# Reading a Binder Interface, One Mutation at a Time

The target is a Transcriptional regulator PadR-like family protein from Actinomycetes.

Target sequence: MSLPHALLGLLALNPATGYDLARWFDTDLGSYAWQAGHTSVYPELGKLAAQGLAEVTEEGARGAKTYTLTDDGRAELRRWMLAPQQQAKVRNEPVLRMFLIAALPRDDALAVLDRTADEAERGLAVLREVRAEHPADASMLGEDGIGQLAAEFGVRQYEAIRDWARWAADRLRAEA

Starting binder: SRRERVERRIEEYYRKQEELLERLREIEKEGALSGFSRELYANAALIVVIIYMRAINKARRELR

The predicted pose of the binder on its target:
């Protein structure tokens, strides 16, 4: 994954200290997203600054540096967002498992489908709670739009998985 | 004071974010045992952080 572009994207939201950015990557979330710890963040910020993509605009207590995106950094983020994605190794085990449900005995197929719907519903409950506690602002773009876009994407993604699993289970039950 | 209220709100955002991420991690552990997509849980976790990071940064600007 692209740690440099993740940092550029976070700085596009707001200027931030290296501590704030590193703390994000020290959470379990940072591990999920980039499989990186804070020890990677500071060297990467240094590289971004050396490349003129970010700059230090404040230095606070204990030498905490606030990084701000430069115009070149905004252009690089834009270039990366608009470029065709480079294909990483595609791992489609979840999709393959959907097809292979047909190879299971009926009771096992229903168990997998029901579990899939339940897991999707529980994750959906979290995403709906987050969306409700941070309602969308009027703008779909800029700092305020990022949360709206992210929450809605997550809710719709989980709804689609839940709805598919329920449809398949209902269909399979009807065959008896 | 106003400053103290904003600081408490920021701490509450951090606490809530951590709670939601822990709930997602527990669901992901169960899902990993079932073999369903870990990517979905990572995506949900990223969404939680984006939303609360925005809320925290907005609140921090009120202190400036």
């Amino acid at each position: 994954m692209s740690l440099p572009h993740a940092l550029l994207g976070l700085l596009a939201l707001n200027p931030a200290t290296g501590y704030d950015l590193a703390r994000w990557f020290d959470t379990d979330l940072g591990s999920y997203a980039w499989q990186a710890g804070h020890t990677s963040v500071y060297p990467e910020l240094g590289k971004l600054a050396a490349q003129g993509l970010a700059e230090v605009t404040e230095e606070g207590a204990r030498g905490a540096k606030t990084y701000t995106l430069t115009d070149d950094g905004r252009a690089e983020l834009r270039r990366w967002m608009l470029a065709p994605q480079q294909q990483a190794k595609v791992r489609n085990e979840p999709v393959l498992r959907m097809f292979l449900i047909a190879a299971l005995p009926r009771d096992d197929a229903l168990a997998v489908l029901d579990r899939t719907a339940d897991e999707a519903e529980r994750g959906l409950a979290v995403l709906r709670e987050v969306r409700a506690e941070h309602p969308a602002d009027a703008s779909m773009l800029g700092e305020d739009g990022i949360g709206q876009l992210a929450a809605e994407f997550g809710v719709r993604q989980y709804e689609a998985i839940r709805d598919w699993a329920r449809w398949a289970a209902d269909r399979l039950r009807a065959e008896a | 004071s106003r400053r103290e209220r904003v600081e408490r709100r920021i701490e509450e955002y951090y606490r809530k974010q951590e709670e939601l991420l822990e709930r997602l991690r527990e669901i992901e552990k169960e899902g990993a045992l079932s073999g369903f997509s870990r990517e979905l849980y990572a995506n949900a976790a990223l969404i939680v952080v984006i939303i609360y990071m925005r809320a925290i940064n907005k609140a921090r600007r009120e202190l400036r």

Every structure and every effect described here is computed by a model; none has been tested in the laboratory.

## Step 1: positions 18 and 20

How would you characterise the impact of Glu18 to Asp and Leu20 to Tyr on the bound state? Both residues sit on the binder's helix 1. In the starting design, which is the first baseline, Glu18 has no steady target contact and Leu20 packs on the target's Val126.

Prediction: the bound state is stabilised. Tyr20 still covers Val126, and now also reaches Glu129, Val130 and Glu133, with an H-bond to Glu133. Asp18 forms a salt bridge with the target's Arg23. A likely reason is that tyrosine suits a patch that is part greasy, part acidic, though the two mutations are not separated. Both are carried into the new baseline.

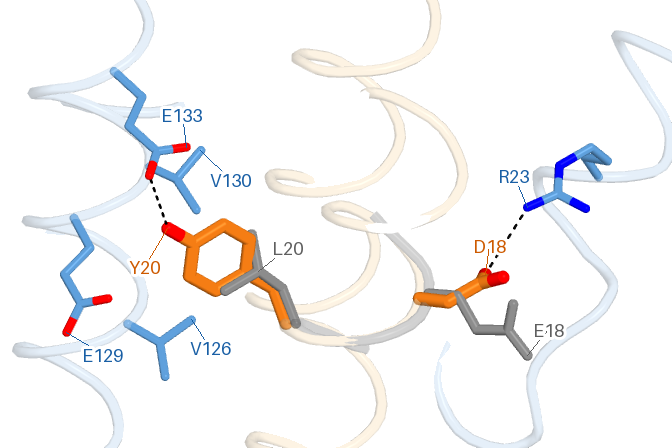
Leu20 to Tyr and Glu18 to Asp, with the old side chains in gray, the new ones in orange and target residues Arg23, Val126, Glu129, Val130 and Glu133 in blue. These views use one predicted model apiece and draw its polar contacts as dashes; some don't hold up in repeat predictions, and the text doesn't count them.

## Step 2: positions 15 and 38

After the Arg15 to Glu and Arg38 to Pro mutations, does binding to the target go down? Arg15, on helix 1, has no steady target contact. Arg38, at the start of helix 2, packs on the target's Tyr32.

Prediction: no, it stays about level, and the baseline is unchanged. Glu15 also finds no steady partner, and Pro38 has only slight contact with Tyr32. Nearby, the binder's Tyr41 picks up Tyr32 while Leu46 loses the target's Trp34. These small changes may simply offset each other.

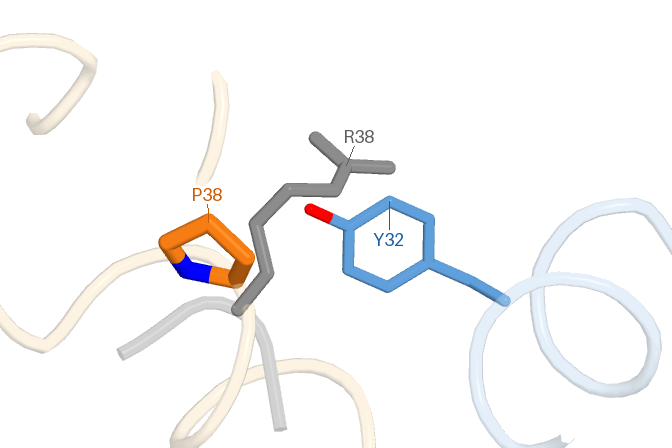
Arg38 to Pro, drawn with target residue Tyr32.

## Step 3: positions 35, 39, 43 and 54

Rank the variant with Gly35 to Asp, Glu39 to Gly, Asn43 to Ser and Arg54 to Gln against the baseline: which binds the target more strongly? Gly35, in the loop, and Asn43, on helix 2, make only slight contacts. Glu39 packs on the target's Arg91, and Arg54 forms salt bridges with Asp137 and Asp144.

Prediction: the baseline binds more strongly, and it stays in place. Asp35 now lies close to the target's Glu93, Gly39 and Ser43 touch little, and Gln54 swaps its salt bridges for H-bonds to the backbone of Glu143, Asp144 and Gly147. One plausible contributor is repulsion between Asp35 and Glu93, both negatively charged.

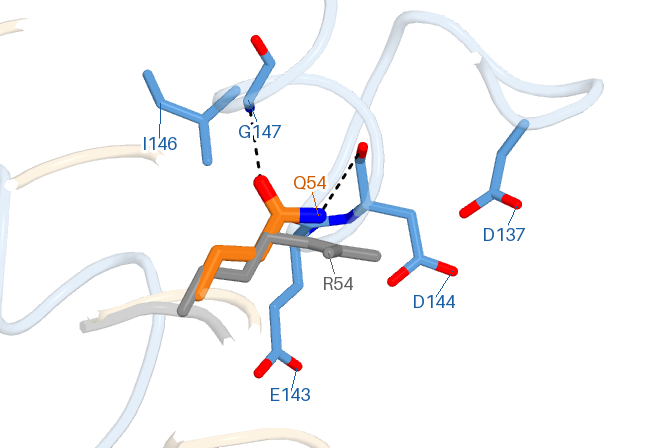
Arg54 to Gln, drawn with target residues Asp137, Glu143, Asp144, Ile146 and Gly147.

## Step 4: positions 33, 44, 47 and 54

Would Leu33 to Arg, Ala44 to Val, Ile47 to Glu and Arg54 to Lys be expected to keep, gain or lose binding to the target? Leu33, in the loop, makes little contact. On helix 2, Ala44 packs on the target's Leu127 and Tyr158, Ile47 packs on Leu127 and Ala150, and Arg54 has the salt bridges already described.

Prediction: likely to lose binding, so the baseline stays. Arg33 adds nothing notable, Val44 keeps only Tyr158, and Lys54 keeps the salt bridge with Asp137 but not the one with Asp144. Glu47 still lies against Leu127 and Ala150 and adds an H-bond to the backbone of Gly154. A charged side chain is probably a poor match for that greasy surface.

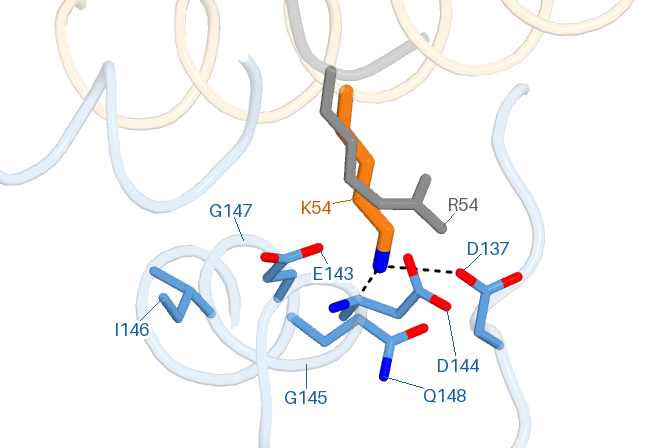
Arg54 to Lys, drawn with target residues Asp137, Glu143, Asp144, Gly145, Ile146, Gly147 and Gln148.

## Step 5: positions 16, 21, 24 and 43

Relative to the baseline, would Lys16 to Glu, Leu21 to Gly, Leu24 to Glu and Asn43 to His be expected to raise or lower binding to the target? On helix 1, Lys16 forms a salt bridge with the target's Glu133, Leu21 packs on Thr27 and Leu24 packs on Val126. Asn43, on helix 2, lies only loosely near Gln157.

Prediction: lower it, by a large margin. The model no longer settles on a reliable bound arrangement, so no new contacts can be described. The baseline is kept. Placing Glu16 where Lys16 met an acidic residue probably replaces attraction with repulsion, but the four mutations cannot be told apart.

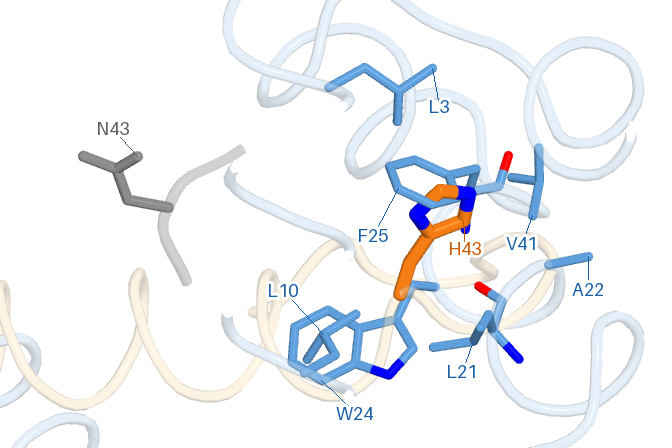
Asn43 to His, laid onto the earlier design's pose, with target residues Leu3, Leu10, Leu21, Ala22, Trp24, Phe25 and Val41.

## Step 6: positions 43 and 47

How would you characterise the impact of Asn43 to Ile and Ile47 to Val on the bound state? Both positions are on helix 2. Asn43 makes only slight contact with the target's Gln157, while Ile47 packs on Leu127 and Ala150.

Prediction: the bound state is stabilised. Ile43 packs on the target's Phe153, and Val47 keeps the contacts of the isoleucine it replaces. In the loop, the binder's Leu33 and Ser34 gain Arg115 and Thr116. A greasy side chain probably suits the surface beside Phe153 better than a polar one, although Val47 arrived at the same time. Both mutations join the baseline.

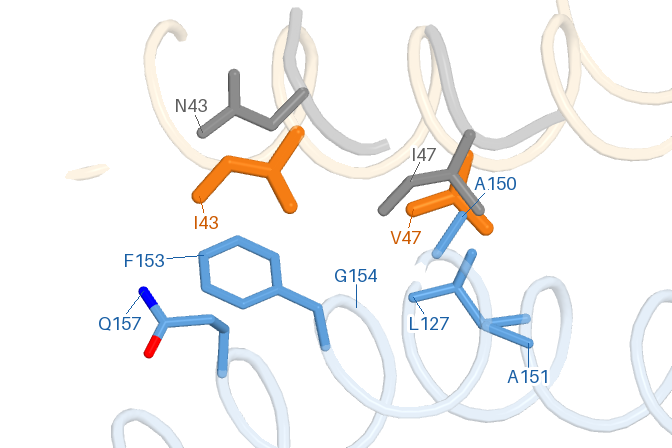
Ile47 to Val and Asn43 to Ile, drawn with target residues Leu127, Ala150, Ala151, Phe153, Gly154 and Gln157.

## Step 7: positions 20, 25, 30 and 41

Suppose the baseline takes on Tyr20 to Asn, Arg25 to Ala, Glu30 to Asp and Tyr41 to Glu. Does binding to the target go down? On helix 1, Tyr20 has the contacts gained in Step 1, Arg25 forms a salt bridge with the target's Asp28, and Glu30 forms one with Arg122. Tyr41, on helix 2, H-bonds to Asp28.

Prediction: yes, it goes down, and steeply. The baseline stays. Asn20 keeps Val126 and Val130 but loses the H-bond to Glu133. Ala25 finds no steady partner, and Glu41 makes only faint contact with Tyr158. Asp30 keeps its salt bridge. Part of the loss may come from Ala25, which has no charge to offer Asp28.

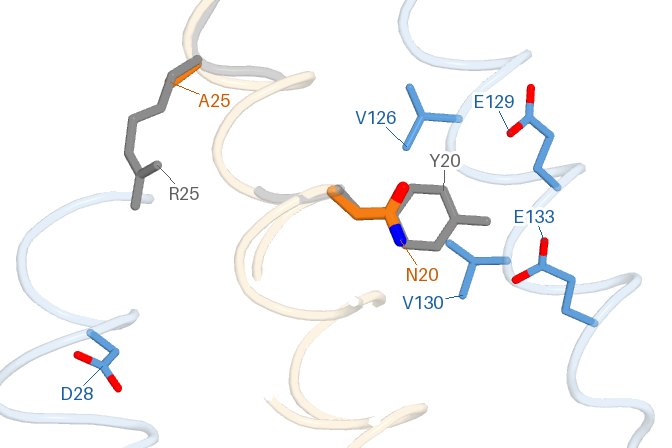
Tyr20 to Asn and Arg25 to Ala, drawn with target residues Asp28, Val126, Glu129, Val130 and Glu133.

## Step 8: positions 40 and 47

Rank the variant with Leu40 to Ile and Val47 to Met against the baseline: which binds the target more strongly? Both residues are on helix 2. Leu40 packs on the target's Glu119, Tyr158 and Ile161, and Val47 packs on Leu127 and Ala150.

Prediction: the baseline binds much more strongly and is retained. Ile40 loses Glu119 but keeps Tyr158 and Ile161, while Met47 even adds Val130 and Ala151. These contacts do not explain so large a drop.

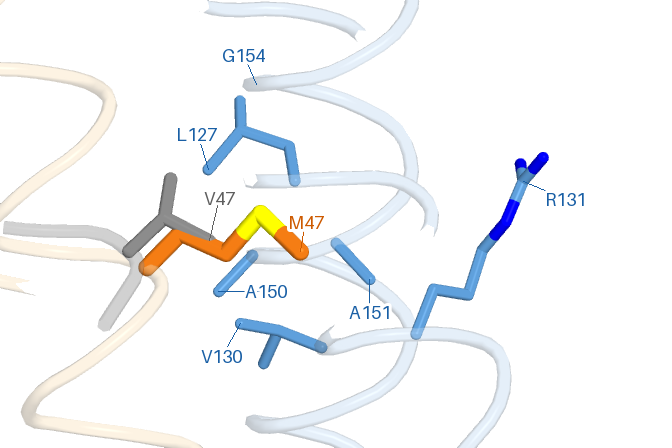
Val47 to Met, drawn with target residues Leu127, Val130, Arg131, Ala150, Ala151 and Gly154.

## Step 9: positions 33, 35, 42 and 54

Is the variant with Leu33 to Asp, Gly35 to Leu, Ala42 to Val and Arg54 to Glu expected to keep, gain or lose binding to the target? In the loop, Leu33 packs on the target's Arg115 and Gly35 makes slight contacts. On helix 2, Ala42 lies loosely near Tyr32, and Arg54 has its salt bridges with Asp137 and Asp144.

Prediction: likely to gain binding. Leu35 packs on Arg97, Ile101, Val112 and Trp164, Asp33 forms a salt bridge with Arg115, and Val42 packs on Tyr32. Glu54 sits near the like-charged Asp144, yet H-bonds to the backbone of Gly145, Ile146 and Gly147. Leu35 probably helps by giving the greasy residues around it a matching side chain, but no single mutation can claim the gain. All four enter the baseline.

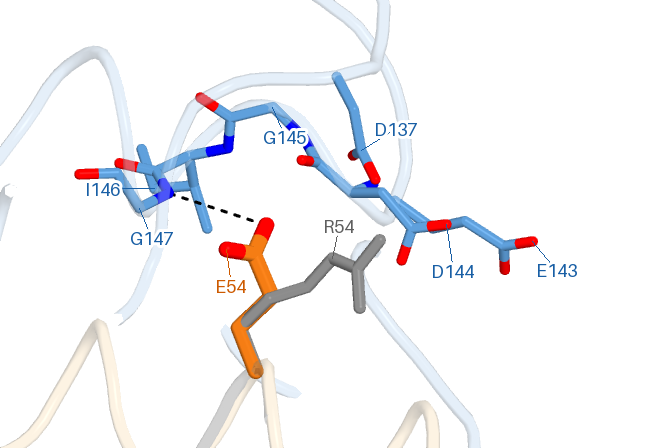
Arg54 to Glu, drawn with target residues Asp137, Glu143, Asp144, Gly145, Ile146 and Gly147.

## Step 10: positions 58 and 60

Relative to the baseline, would Lys58 to Tyr and Arg60 to His be expected to raise or lower binding to the target? Both lie towards the end of helix 2, where Lys58 forms a salt bridge with the target's Asp137 and Arg60 forms one with Asp20.

Prediction: lower it, by a large margin, so the baseline stays. The model gives no trustworthy bound arrangement from which to read new contacts. Tyrosine is neutral and histidine mostly so, which probably weakens the attraction to those two acidic residues.

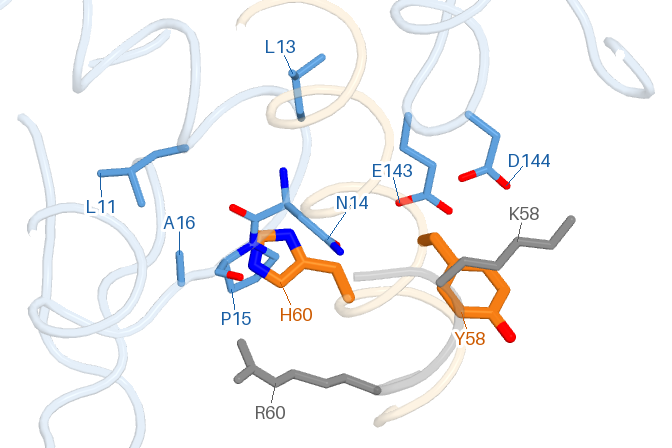
Lys58 to Tyr and Arg60 to His, laid onto the earlier design's pose, with target residues Leu11, Leu13, Asn14, Pro15, Ala16, Glu143 and Asp144.

## Step 11: positions 40 and 44

How would you characterise the impact of Leu40 to Tyr and Ala44 to Ser on the bound state? On helix 2, Leu40 packs on the target's Glu119, Ala120, Tyr158 and Ile161, and its backbone H-bonds to Tyr158. Ala44 packs on Leu127 and Tyr158.

Prediction: the bound state is destabilised, and the baseline is unchanged. Ser44 adds an H-bond to Tyr158, but Tyr40 loses Glu119, Ala120 and the backbone H-bond while gaining Gln157. The larger tyrosine may fit poorly in the space leucine occupied.

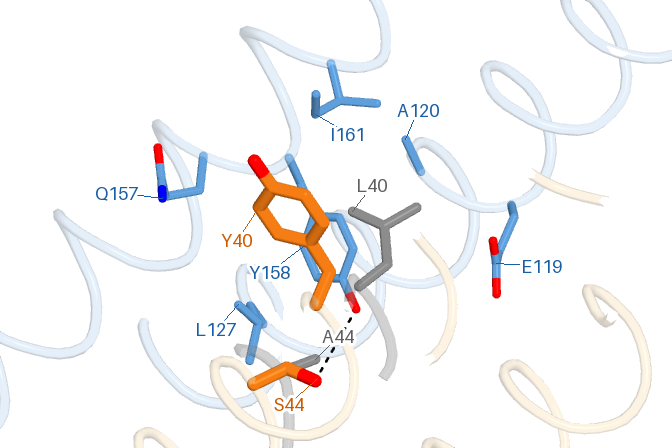
Leu40 to Tyr and Ala44 to Ser, drawn with target residues Glu119, Ala120, Leu127, Gln157, Tyr158 and Ile161.

## Step 12: positions 17, 33, 38 and 50

With Gln17 to Met, Asp33 to Ser, Arg38 to Glu and Ile50 to Leu in place, does binding to the target go down? Gln17, on helix 1, has no steady contact. Asp33, in the loop, forms the salt bridge with the target's Arg115. On helix 2, Arg38 packs on Tyr32 and Ile50 packs on Ile146 and Ala150.

Prediction: no, it goes up instead. Met17 makes faint contact with Arg23 and Trp24, Ser33 H-bonds to Arg115, and Glu38 and Leu50 keep their predecessors' contacts. The binder's Tyr14 also gains an H-bond to Trp24. These modest changes do not clearly explain the gain. All four mutations are carried forward.

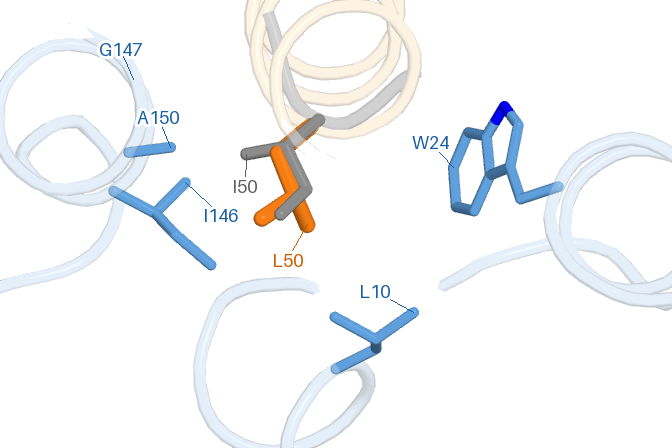
Ile50 to Leu, drawn with target residues Leu10, Trp24, Ile146, Gly147 and Ala150.

## Step 13: positions 14, 28, 30 and 52

Rank the variant with Tyr14 to Glu, Glu28 to Phe, Glu30 to Phe and Tyr52 to Ile against the baseline: which binds the target more strongly? On helix 1, Tyr14 H-bonds to the target's Asp20 and Trp24, Glu28 makes little contact, and Glu30 forms a salt bridge with Arg122. Tyr52, on helix 2, H-bonds to Glu133 and His134.

Prediction: the baseline binds more strongly and stays. Glu14 gains a salt bridge with Arg23, Phe28 packs on Glu119 and Tyr158, and Phe30 packs on Tyr32. Ile52 only grazes His134. Isoleucine has no polar group to replace tyrosine's H-bonds, which may be part of the loss.

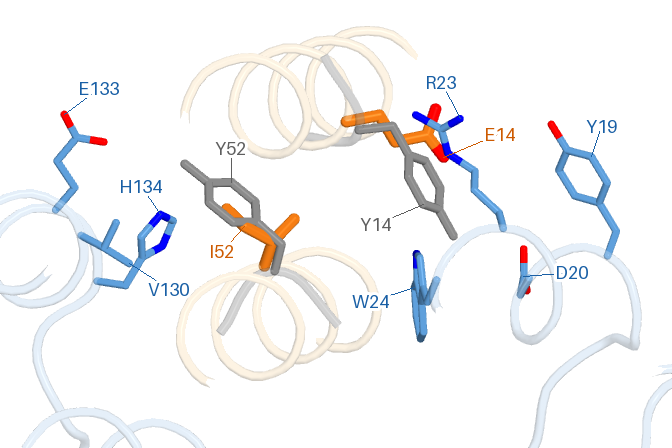
Tyr14 to Glu and Tyr52 to Ile, drawn with target residues Tyr19, Asp20, Arg23, Trp24, Val130, Glu133 and His134.

## Step 14: positions 47, 50, 54 and 60

Is the variant with Val47 to Leu, Leu50 to Tyr, Glu54 to Ile and Arg60 to Phe expected to keep, gain or lose binding to the target? All four are on helix 2. Val47 packs on the target's Leu127, Ala150 and Ala151, Leu50 on Ile146 and Ala150. Glu54 H-bonds to the backbone of Ile146 and Gly147, and Arg60 pairs with Asp20.

Prediction: likely to lose a great deal of binding, so the baseline remains. Leu47 keeps only Ala150, Tyr50 and Phe60 find no steady contact, and Ile54 packs on Glu143 and Ile146. Uncharged Phe60 cannot replace the salt bridge with Asp20, a probable contributor.

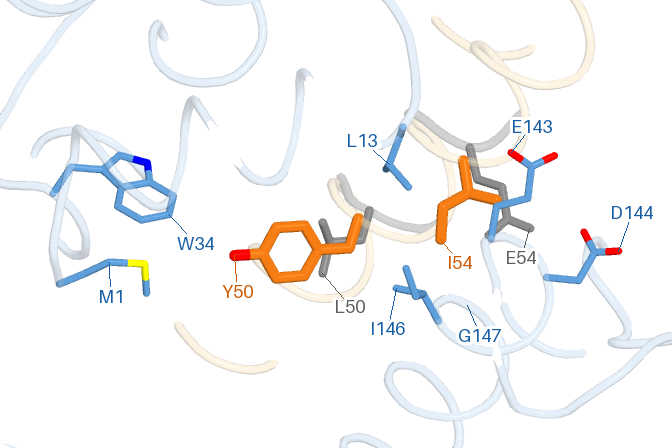
Glu54 to Ile and Leu50 to Tyr, drawn with target residues Met1, Leu13, Trp34, Glu143, Asp144, Ile146 and Gly147.

## Step 15: positions 25, 44, 51 and 54

Relative to the baseline, would Arg25 to Gln, Ala44 to Pro, Ile51 to Leu and Glu54 to Asp be expected to raise or lower binding to the target? Arg25, on helix 1, pairs with the target's Asp28. On helix 2, Ala44 packs on Leu127 and Tyr158, Ile51 packs on Val130, His134 and Gly147, and Glu54 holds the backbone of Ile146 and Gly147.

Prediction: lower it, by a large margin; the baseline stays. Gln25 keeps an H-bond to Asp28 but not the salt bridge, Pro44 and Leu51 keep their neighbours, and Asp54 holds only the backbone of Gly147. Proline tends to disrupt the middle of a helix, so Pro44 may do harm that its contacts do not show.

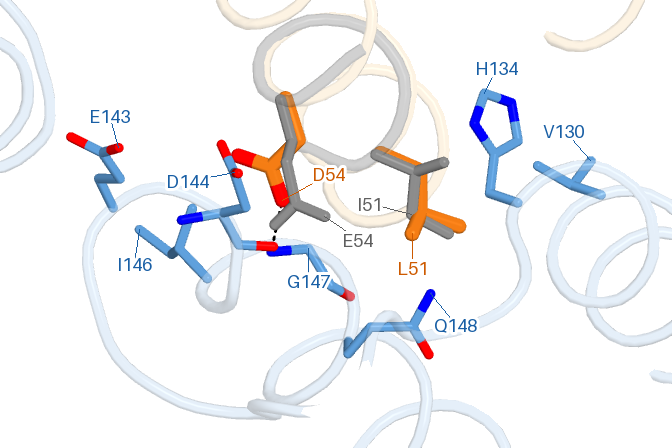
Glu54 to Asp and Ile51 to Leu, drawn with target residues Val130, His134, Glu143, Asp144, Ile146, Gly147 and Gln148.

## Step 16: positions 43, 45, 52 and 53

How would you characterise the impact of Ile43 to Leu, Ala45 to Arg, Tyr52 to Lys and Met53 to Leu on the bound state? All are on helix 2. Ile43 packs on the target's Gln157 and Tyr158, Ala45 lies loosely near Leu29, Tyr52 H-bonds to Glu133 and His134, and Met53 packs on Leu10, Trp24 and Ile146.

Prediction: the bound state is strongly destabilised, and the baseline is kept. Leu43 shifts to Phe153, Gly154 and Gln157, Arg45 has no steady contact, Lys52 forms a salt bridge with Glu133, and Leu53 loses Leu10 and Ile146. Elsewhere, the binder's Arg25 loses its salt bridge with Asp28. The long, charged Arg45 may be hard to accommodate where a small alanine sat.

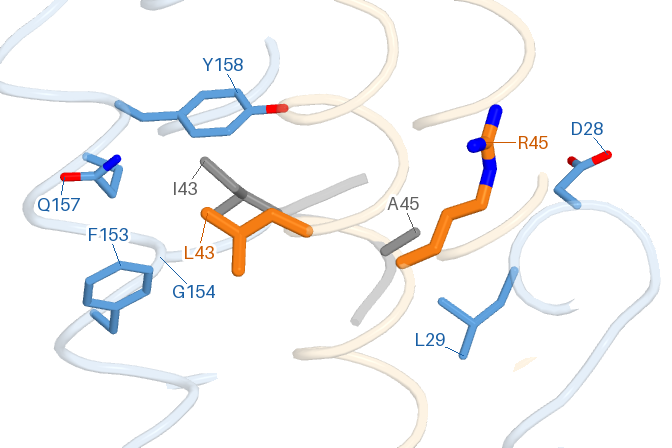
Ile43 to Leu and Ala45 to Arg, drawn with target residues Asp28, Leu29, Phe153, Gly154, Gln157 and Tyr158.

## Step 17: positions 40 and 46

After the Leu40 to Ser and Leu46 to Val mutations, does binding to the target go down? Both are on helix 2. Leu40 has the contacts described in Step 11, and Leu46 packs on the target's Trp34.

Prediction: yes, it goes down, and the baseline stands. Ser40 keeps Tyr158, including the backbone H-bond, but loses Glu119, Ala120 and Ile161. Val46 packs on Leu29 instead of Trp34. Serine is probably too small and polar to fill leucine's place.

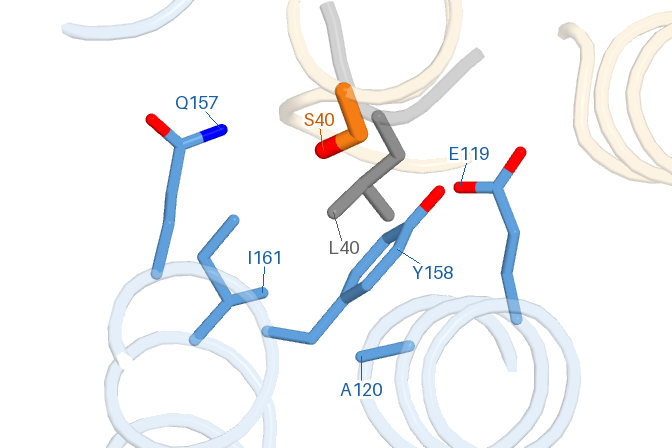
Leu40 to Ser, drawn with target residues Glu119, Ala120, Gln157, Tyr158 and Ile161.

## The best design

The best design overall is the baseline set in Step 12, predicted to bind far better than the starting binder.

Final binder: SRRERVERRIEEYYRKMDEYLERLREIEKEGASSLFSEELYVIAALVVVLIYMEAINKARRELR

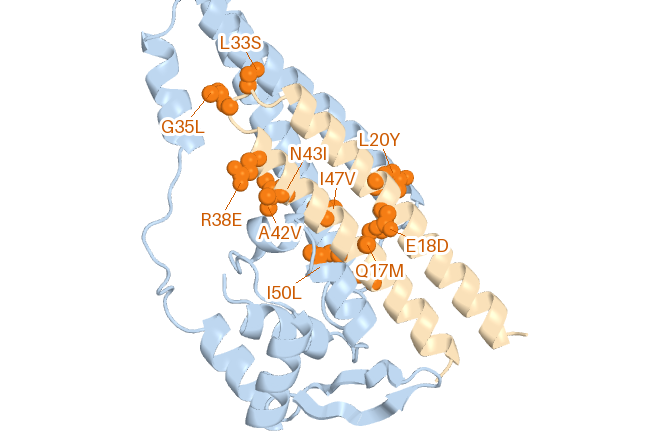
The whole final complex, with the target in pale blue, the binder in pale orange and the side chains that differ from the start as orange spheres.

## What this target wants from a binder

The predictions favor a greasy stripe along the binder's helix 2, framed by charged and polar residues. Leucine looks best at position 40, where isoleucine, tyrosine and serine all came with losses. Position 47 favors valine; glutamate, methionine and leucine there all belonged to weaker variants. Isoleucine at 43 and leucine at 35 each arrived with a gain, facing greasy parts of the target.

Around that stripe, charge matters. The predictions favor keeping Arg25 opposite the target's Asp28, Arg60 opposite Asp20 and Lys58 near Asp137, since every variant that replaced one of them fell far behind. On helix 1, Tyr20 suits the mixed surface of Val126, Val130 and Glu133. Tyr52 is worth keeping for its H-bonds to Glu133 and His134.

Position 54 warns against simple charge matching. Glutamate belongs to the best design despite nearby Asp144, perhaps because it can H-bond to the target's backbone; arginine was replaced along the way, and glutamine, lysine, isoleucine and aspartate all appeared in losing groups.

What to avoid, on these predictions, is a charge against the greasy surface at 47, an acidic residue at 35 near Glu93, and proline in the middle of helix 2. Most mutations were tried in company, so these are well-founded suspicions rather than isolated effects.